Designing a minibinder against a Nevskiaceae acylphosphatase

The target is an acylphosphatase from Nevskiaceae: MSKSYRFVVTGRVQGVFFRRATQQRALQAGLDGWVRNRTDGAVEGRVCAADAAALDAFRTWLLRGPDRAQVQALQWEDCEDHLEPGFEVRG

The starting minibinder is: SMTMPELEKEVLKLGRFMIEKLKKSKDEQDKAAVKLIKNAQKQKKDKGSISDSDTKYIYKNIKTLFPDDFKEYQKLYQ

Modelled complex:
């Protein structure tokens, strides 16, 4: 049974390749979902997988982010979203 | 395996390839990659070298975040 989560990452998280890095990590881990920049400076998205360990590792990575990112906070909440296969950068 | 001068030379060559590939892209992250590389080219011109930190950052980011472009570069130059 797959589980889905919504996430919001705040801090100095735009302009450091956060979205592309998130996509690559998710694809390498077999996760489905998407990521985008928000107009308020946050990065947000959705993630889904059946593998709970893969989801936990992804959550842990989001707390760090790619090189030169400065993550101040991560919101991570269960959701009921149905996600297309693959992991997409939406904007 | 590469020394820093060798890596700098590689980053400058890879950077010219990436600028050509991405110069017309409207994607924000592609534009950011081009800007990062152009700033490195300016460092080289103005100061004679790219900082070791920026050299490593550029190489790692292109290799890991633009893997298809990196593979294409390797085919052309290796």
């Amino acid at each position: 049974m797959s589980k889905s989560y919504r996430f919001v990452v705040t801090g100095r998280v735009q302009g450091v390749f956060f979205r592309r890095a998130t996509q690559q990590r998710a694809l390498q881990a077999g996760l489905d979902g998407w990521v985008r920049n928000r107009t308020d400076g946050a990065v947000e998205g959705r993630v889904c997988a059946a593998d709970a360990a893969a989801l936990d590792a992804f959550r842990t990575w989001l707390l760090r982010g790619p090189d030169r990112a400065q993550v101040q906070a991560l919101q991570w909440e269960d959701c009921e979203d149905h996600l297309e296969p693959g992991f997409e950068v939406r904007g | 395996s590469m020394t820093m001068p060798e890596l700098e030379k590689e980053v400058l060559k890879l950077g010219r390839f990436m600028i050509e590939k991405l110069k017309k892209s409207k994607d924000e992250q592609d534009k950011a990659a081009v800007k990062l590389i152009k700033n490195a080219q300016k460092q080289k011109k103005d100061k004679g070298s790219i900082s070791d930190s920026d050299t490593k950052y550029i190489y790692k980011n292109i290799k890991t975040l633009f893997p298809d472009d990196f593979k294409e570069y390797q085919k052309l130059y290796q």

Every structure and every change in binding described here comes from computational prediction, and none is measured in the lab.

Could Leu65→Ser give the binder a tighter predicted hold on the target? Result: no, a far looser one. In the binder's third helix, Leu65 rests against the target's Phe17, Arg20 and Ala21, and its backbone hydrogen-bonds to Arg20. With serine, the binder cannot be placed reliably on the target. A small polar side chain probably leaves this patch uncovered. The starting design remains the template, the best design so far, on which the next variant is built.

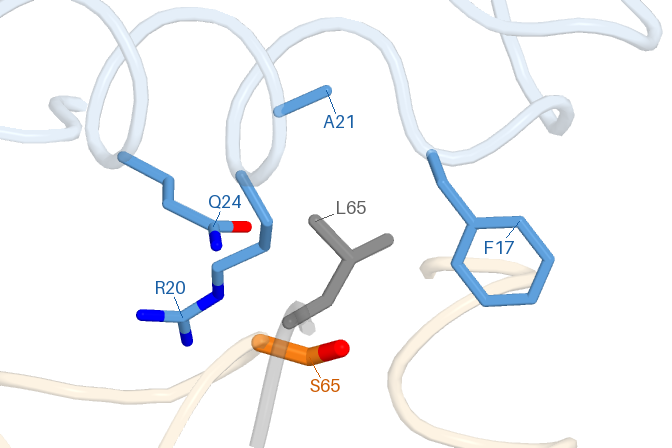
Leu65→Ser, with the old side chain gray, the new one orange, and the target's Phe17, Arg20, Ala21 and Gln24 blue. The close-ups each come from a single predicted structure, whose polar contacts are dashed; the text follows the consensus of the predictions, so the two can differ.

Would you expect Gln29→Glu to loosen this binder's modelled hold? Result: no, it is predicted to tighten it. In the second helix, Gln29 lies against the target's Phe17, Arg19 and Arg20 and hydrogen-bonds to the backbone of Arg20. Glutamate keeps these contacts, adds hydrogen bonds to the backbone of target Phe18 and Arg19, and forms a salt bridge with Arg19. Its negative charge likely suits both the backbone NH groups and the arginine.

Elsewhere, the binder's Tyr57 and Asn61 now meet target Phe17, while its Ala32 loses that contact, and the backbone of its Thr64 bonds to target Gln24. This variant becomes the template.

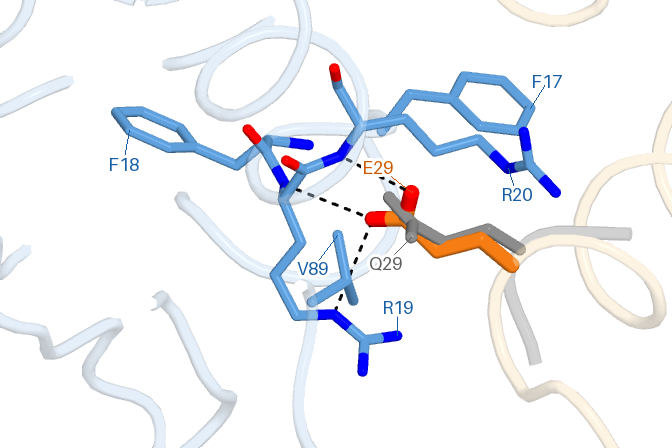
Gln29→Glu beside the target's Phe17, Phe18, Arg19 and Arg20.

Would Val34→Ile strengthen the binder's computed grip? Result: no, predicted binding stays roughly where it was. Neither side chain makes lasting contact with the target from this spot in the second helix, so the extra carbon presumably has little to offer. Val34 stays.

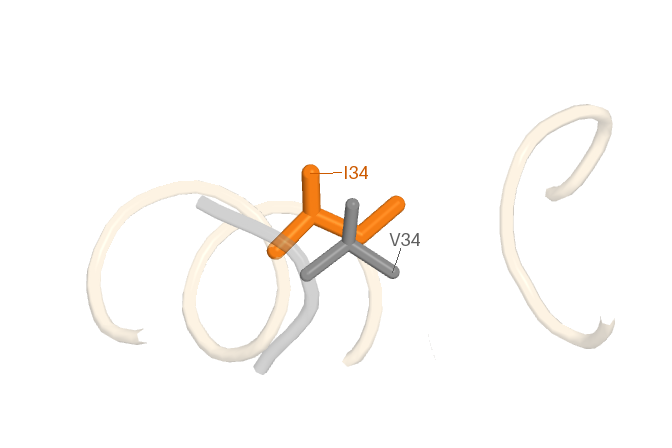
Val34→Ile, with no target residue near enough to be drawn.

Could Phe66→Trp give the binder a tighter modelled hold? Result: yes, a tighter hold is predicted. From the loop after the third helix, both side chains lean on the target's Phe17 and Arg20. The partners are unchanged, so the reason is uncertain, though the larger ring system may cover them more fully. Trp66 joins the template.

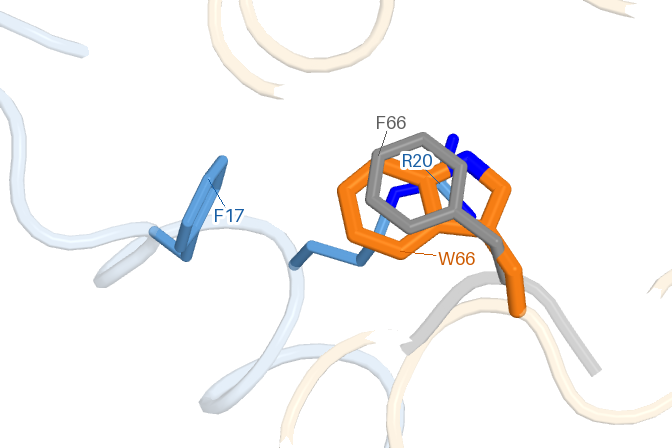
Phe66→Trp with the target's Phe17 and Arg20.

Would you expect Ser53→Tyr to loosen the predicted hold? Result: yes, it loosens greatly in the model. Ser53, in the third helix, hydrogen-bonds to target Arg68. Tyrosine also bonds to that arginine and lies against it, and the binder's Pro67 reaches target Gln24, but the binder's Tyr57 parts from target Asp67. The bulky ring may disturb the surrounding fit, despite the added contacts. Ser53 stays.

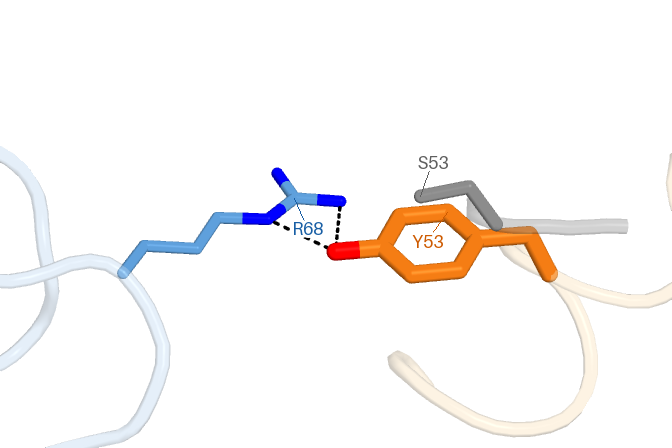
Ser53→Tyr beside the target's Arg68.

Would Thr64→His strengthen the modelled grip? Result: no, computed binding is about the same. In the current template, Thr64 of the third helix only grazes target Gln24. With histidine there is a backbone hydrogen bond to that glutamine, which apparently adds little. The template keeps Thr64.

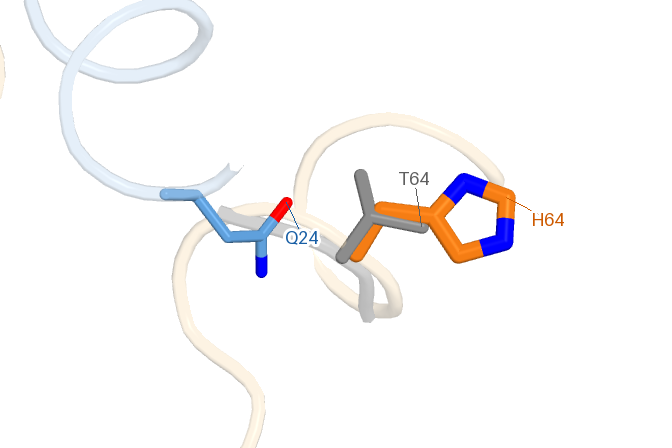
Thr64→His near the target's Gln24.

Could Tyr57→His give the binder a tighter computed hold? Result: no, a looser hold is predicted. From the third helix, Tyr57 touches the target's Phe17, Asp67 and Arg68. Histidine stays against Arg68 and hydrogen-bonds to Asp67, but no longer reaches Phe17, and the salt bridge between binder Lys60 and target Asp67 disappears. The new bond seems too little to repay those losses. Tyr57 stays.

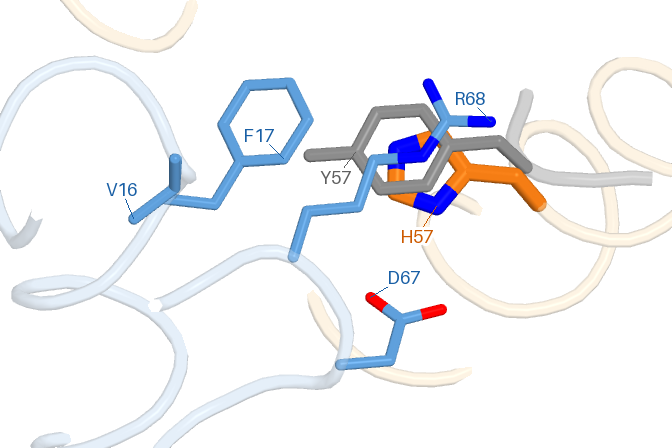
Tyr57→His among the target's Val16, Phe17, Asp67 and Arg68.

Would you expect Leu65→Tyr to loosen the modelled hold? Result: yes, the predicted hold is far looser. Tyrosine retains leucine's contacts with target Phe17, Arg20 and Ala21, including the backbone hydrogen bond, and also reaches target Gln24. The contacts alone do not explain the drop. Since serine also fares badly, the site probably prefers a nonpolar side chain of leucine's size and shape. Leu65 stays.

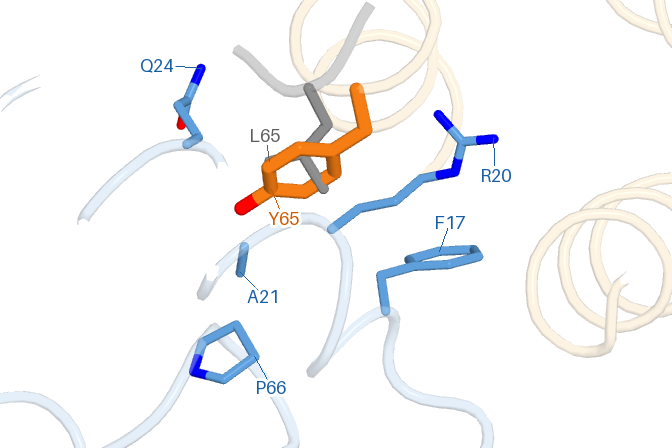
Leu65→Tyr with the target's Phe17, Arg20, Ala21 and Gln24.

Would Trp66→Arg strengthen the binder's predicted grip? Result: no, it sharply weakens the modelled grip. Arginine still touches target Arg20 but gives up tryptophan's contact with target Phe17, and the backbone of binder Leu65 loses its bond to Arg20. The substitution also sets one positive charge close to another, so repulsion likely compounds the loss of aromatic packing. Trp66 stays.

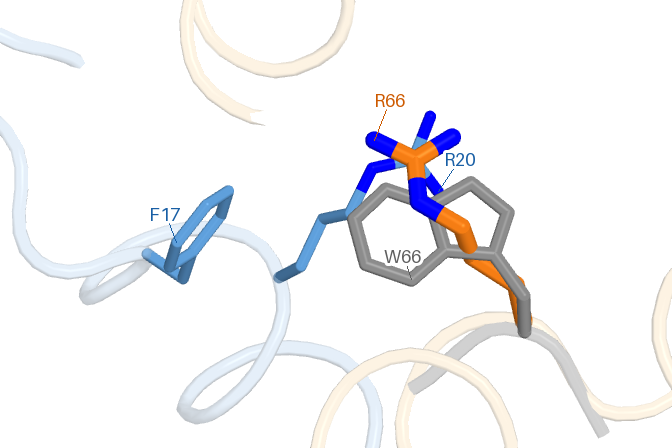
Trp66→Arg beside the target's Phe17 and Arg20.

Could Asp54→Tyr give the binder a tighter modelled hold? Result: no, a much looser hold is predicted. Asp54, in the third helix, forms a salt bridge with target Arg68. The tyrosine variant yields no dependable arrangement of the complex, so its contacts cannot be read. Losing the negative charge, adding bulk, or both could be responsible. Asp54 stays.

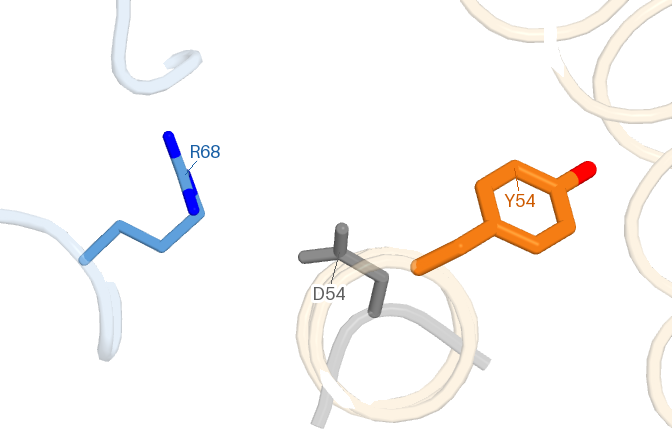
Asp54→Tyr with the target's Arg68.

Would you expect Leu36→Ile to loosen the computed hold? Result: yes, it is predicted to loosen. Both residues touch target Phe17 from the second helix, so the contacts offer no clear cause. Isoleucine has the same atoms but branches closer to the backbone, which may suit the helix or the neighbouring ring less well. Leu36 stays.

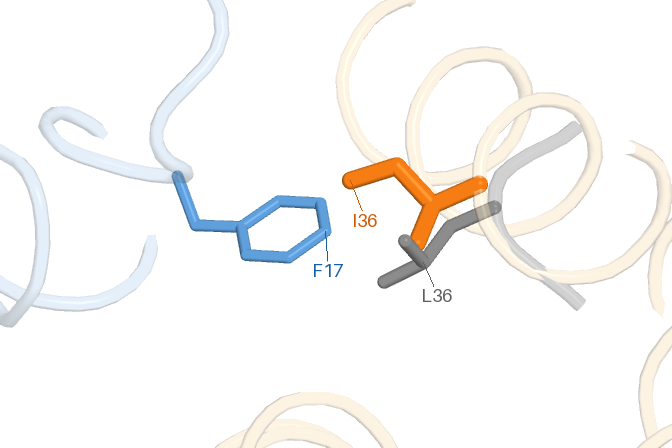
Leu36→Ile next to the target's Phe17.

Would Glu29→Leu strengthen the modelled grip? Result: no, the predicted grip is far weaker. Leucine touches the target's Arg20 and Val89, but loses glutamate's contact with Phe17, its salt bridge with Arg19 and its hydrogen bonds to the target backbone. The binder's Asp30 also loses its salt bridge with target Arg20, and the binder's Ala33 and Tyr57 come away from Phe17. This suggests that the polar bonds at position 29 help seat much of the interface. Glu29 stays.

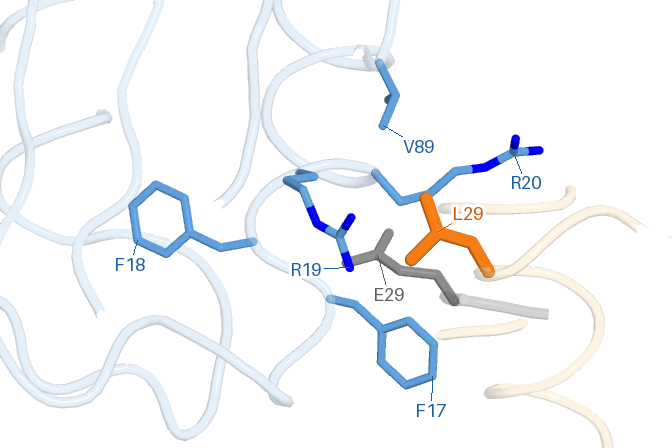
Glu29→Leu among the target's Phe17, Phe18, Arg19, Arg20 and Val89.

Could Ala32→Leu give the binder a tighter predicted hold? Result: yes, the modelled hold is tighter. In the current template, Ala32 of the second helix is again in touch with target Phe17. Leucine keeps that contact and extends to target Gly15, although binder Glu29 no longer nestles against target Arg20. The longer nonpolar side chain plausibly fills space that alanine leaves open beside the glycine. Leu32 joins Glu29 and Trp66 in the template.

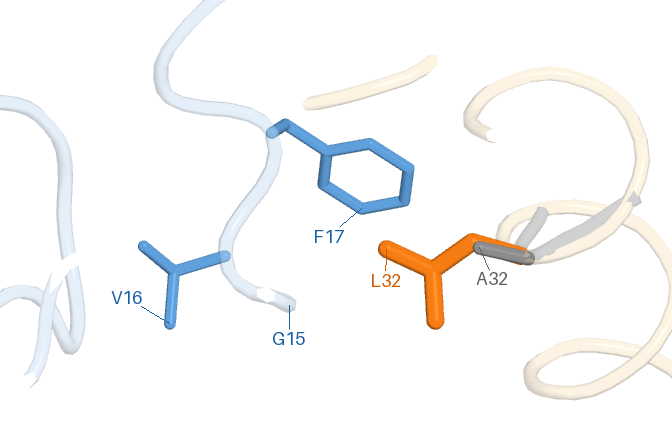
Ala32→Leu beside the target's Gly15, Val16 and Phe17.

Would you expect Ser53→Lys to loosen the modelled hold? Result: yes, a looser hold is predicted. Serine's hydrogen bond to target Arg68 gives way to a glancing contact, while elsewhere binder Glu28 gains a hydrogen bond to target Asn37. A positive lysine is an unlikely partner for arginine, and together with the tyrosine variant this suggests a site for a small polar residue. Ser53 stays.

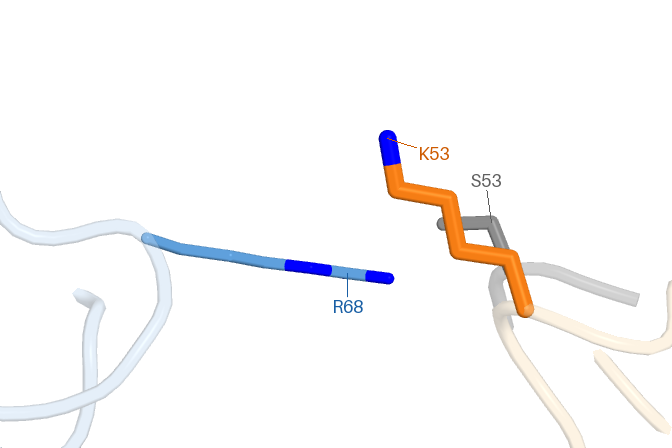
Ser53→Lys near the target's Arg68.

Would Glu28→Tyr strengthen the computed grip? Result: no, it weakens the predicted grip. Glu28, in the second helix, forms a salt bridge with target Arg19. Tyrosine lies against the same arginine but carries no charge. Aromatic rings can pair well with arginine, yet here the charge pair appears to be worth more. Glu28 stays.

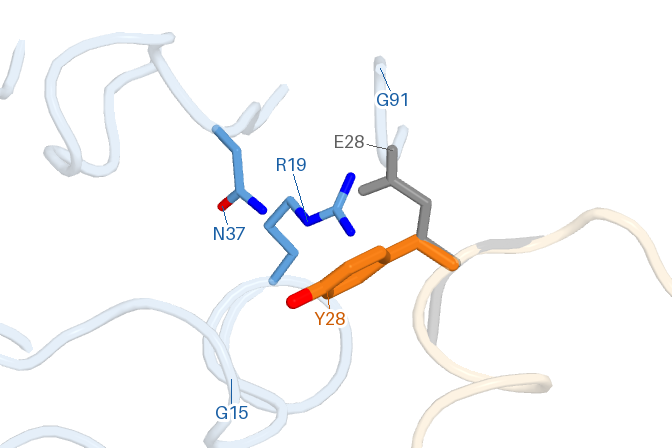
Glu28→Tyr with the target's Gly15, Arg19, Asn37 and Gly91.

Could Trp66→Tyr give the binder a tighter modelled hold? Result: no, the predicted hold is far looser. Tyrosine rests on target Arg20 and adds a hydrogen bond to it, but loses touch with target Phe17. Phenylalanine and tryptophan both reach Phe17, whereas arginine and tyrosine do not, so that contact seems to be what this position needs. Trp66 stays.

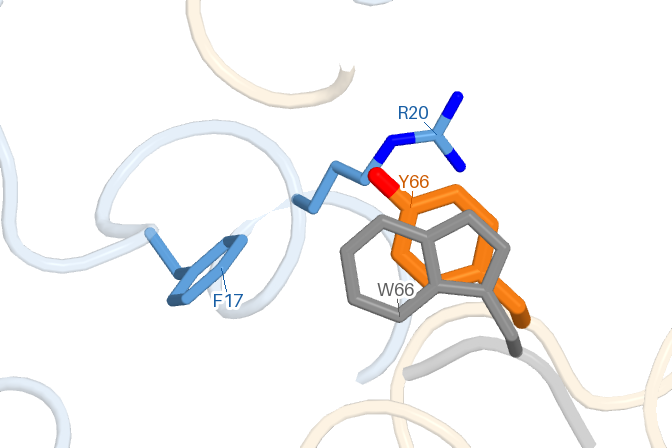
Trp66→Tyr next to the target's Phe17 and Arg20.

Would you expect Glu28→Leu to loosen the computed hold? Result: yes, it loosens in the prediction. The salt bridge is gone, and leucine only brushes the target's Arg19 and Gly91. Next door, binder Glu29 settles back against target Arg20 but loses its bond to the backbone of target Phe18. A nonpolar side chain apparently finds little here to replace the charge pair. Glu28 stays.

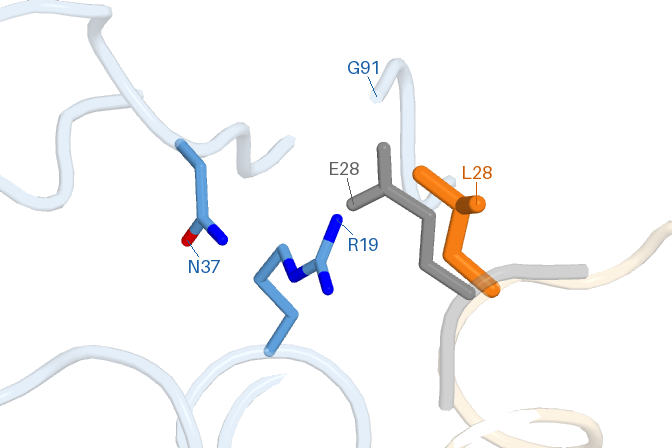
Glu28→Leu near the target's Arg19, Asn37 and Gly91.

Would Glu28→Met strengthen the binder's modelled grip? Result: no, a weaker grip is predicted. Methionine is flexible and similar in reach to glutamate, yet it makes only faint contact with target Arg19 and cannot form the salt bridge. Tyrosine, leucine and methionine differ in shape and all fall short, which points to the missing negative charge. Glu28 stays.

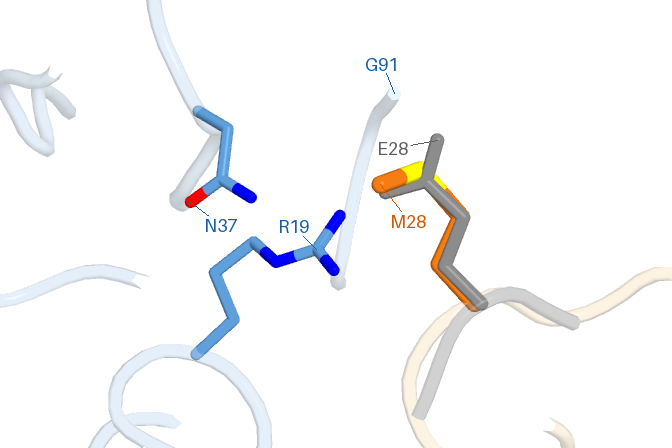
Glu28→Met with the target's Arg19, Asn37 and Gly91.

The best design overall carries Gln29→Glu + Ala32→Leu + Phe66→Trp. It is predicted to bind far better than the starting design, and its interface is modelled with confidence.

Its sequence is: SMTMPELEKEVLKLGRFMIEKLKKSKDEEDKLAVKLIKNAQKQKKDKGSISDSDTKYIYKNIKTLWPDDFKEYQKLYQ

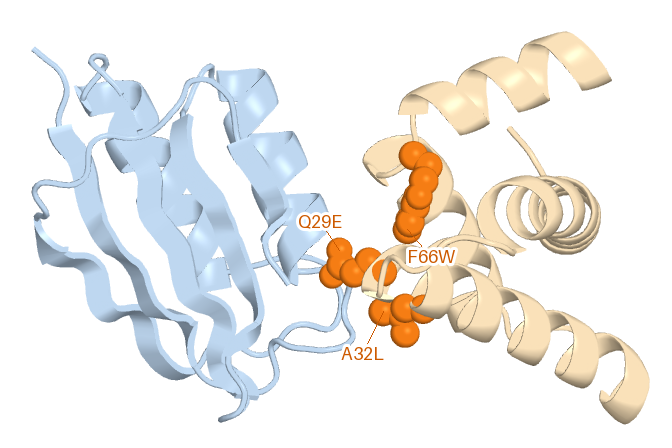
The whole final complex, with the target pale blue, the binder pale orange, and the side chains from Gln29→Glu + Ala32→Leu + Phe66→Trp as orange spheres.

What, then, does this target want from a binder? The predictions favor a close, largely nonpolar fit around the target's Phe17, supplied by the binder's Leu32, Ala33, Leu36, Tyr57, Leu65 and Trp66, with Glu29 and Asn61 also touching the ring. Shape appears to matter: leucine is preferred at 32, 36 and 65, tyrosine over histidine at 57, and tryptophan ahead of phenylalanine at 66.

Around that center, the predictions favor acidic side chains facing the target's arginines. The binder's Glu28 and Glu29 pair with Arg19, its Asp30 with Arg20, and its Asp54 with Arg68, helped by a small hydrogen-bonding serine at 53. Glu29 also bonds to the target backbone from Phe18 to Arg20, and binder Lys60 pairs with target Asp67. The roles of binder positions 30, 33, 60 and 61 rest on modelled contacts alone, since no variant changes them.

The predictions argue against trading the acids at 28, 29 or 54 for uncharged residues, placing positive charge beside the target's Arg20 or Arg68, putting tyrosine at 53 or 65, and giving up contact with target Phe17 in exchange for a new hydrogen bond.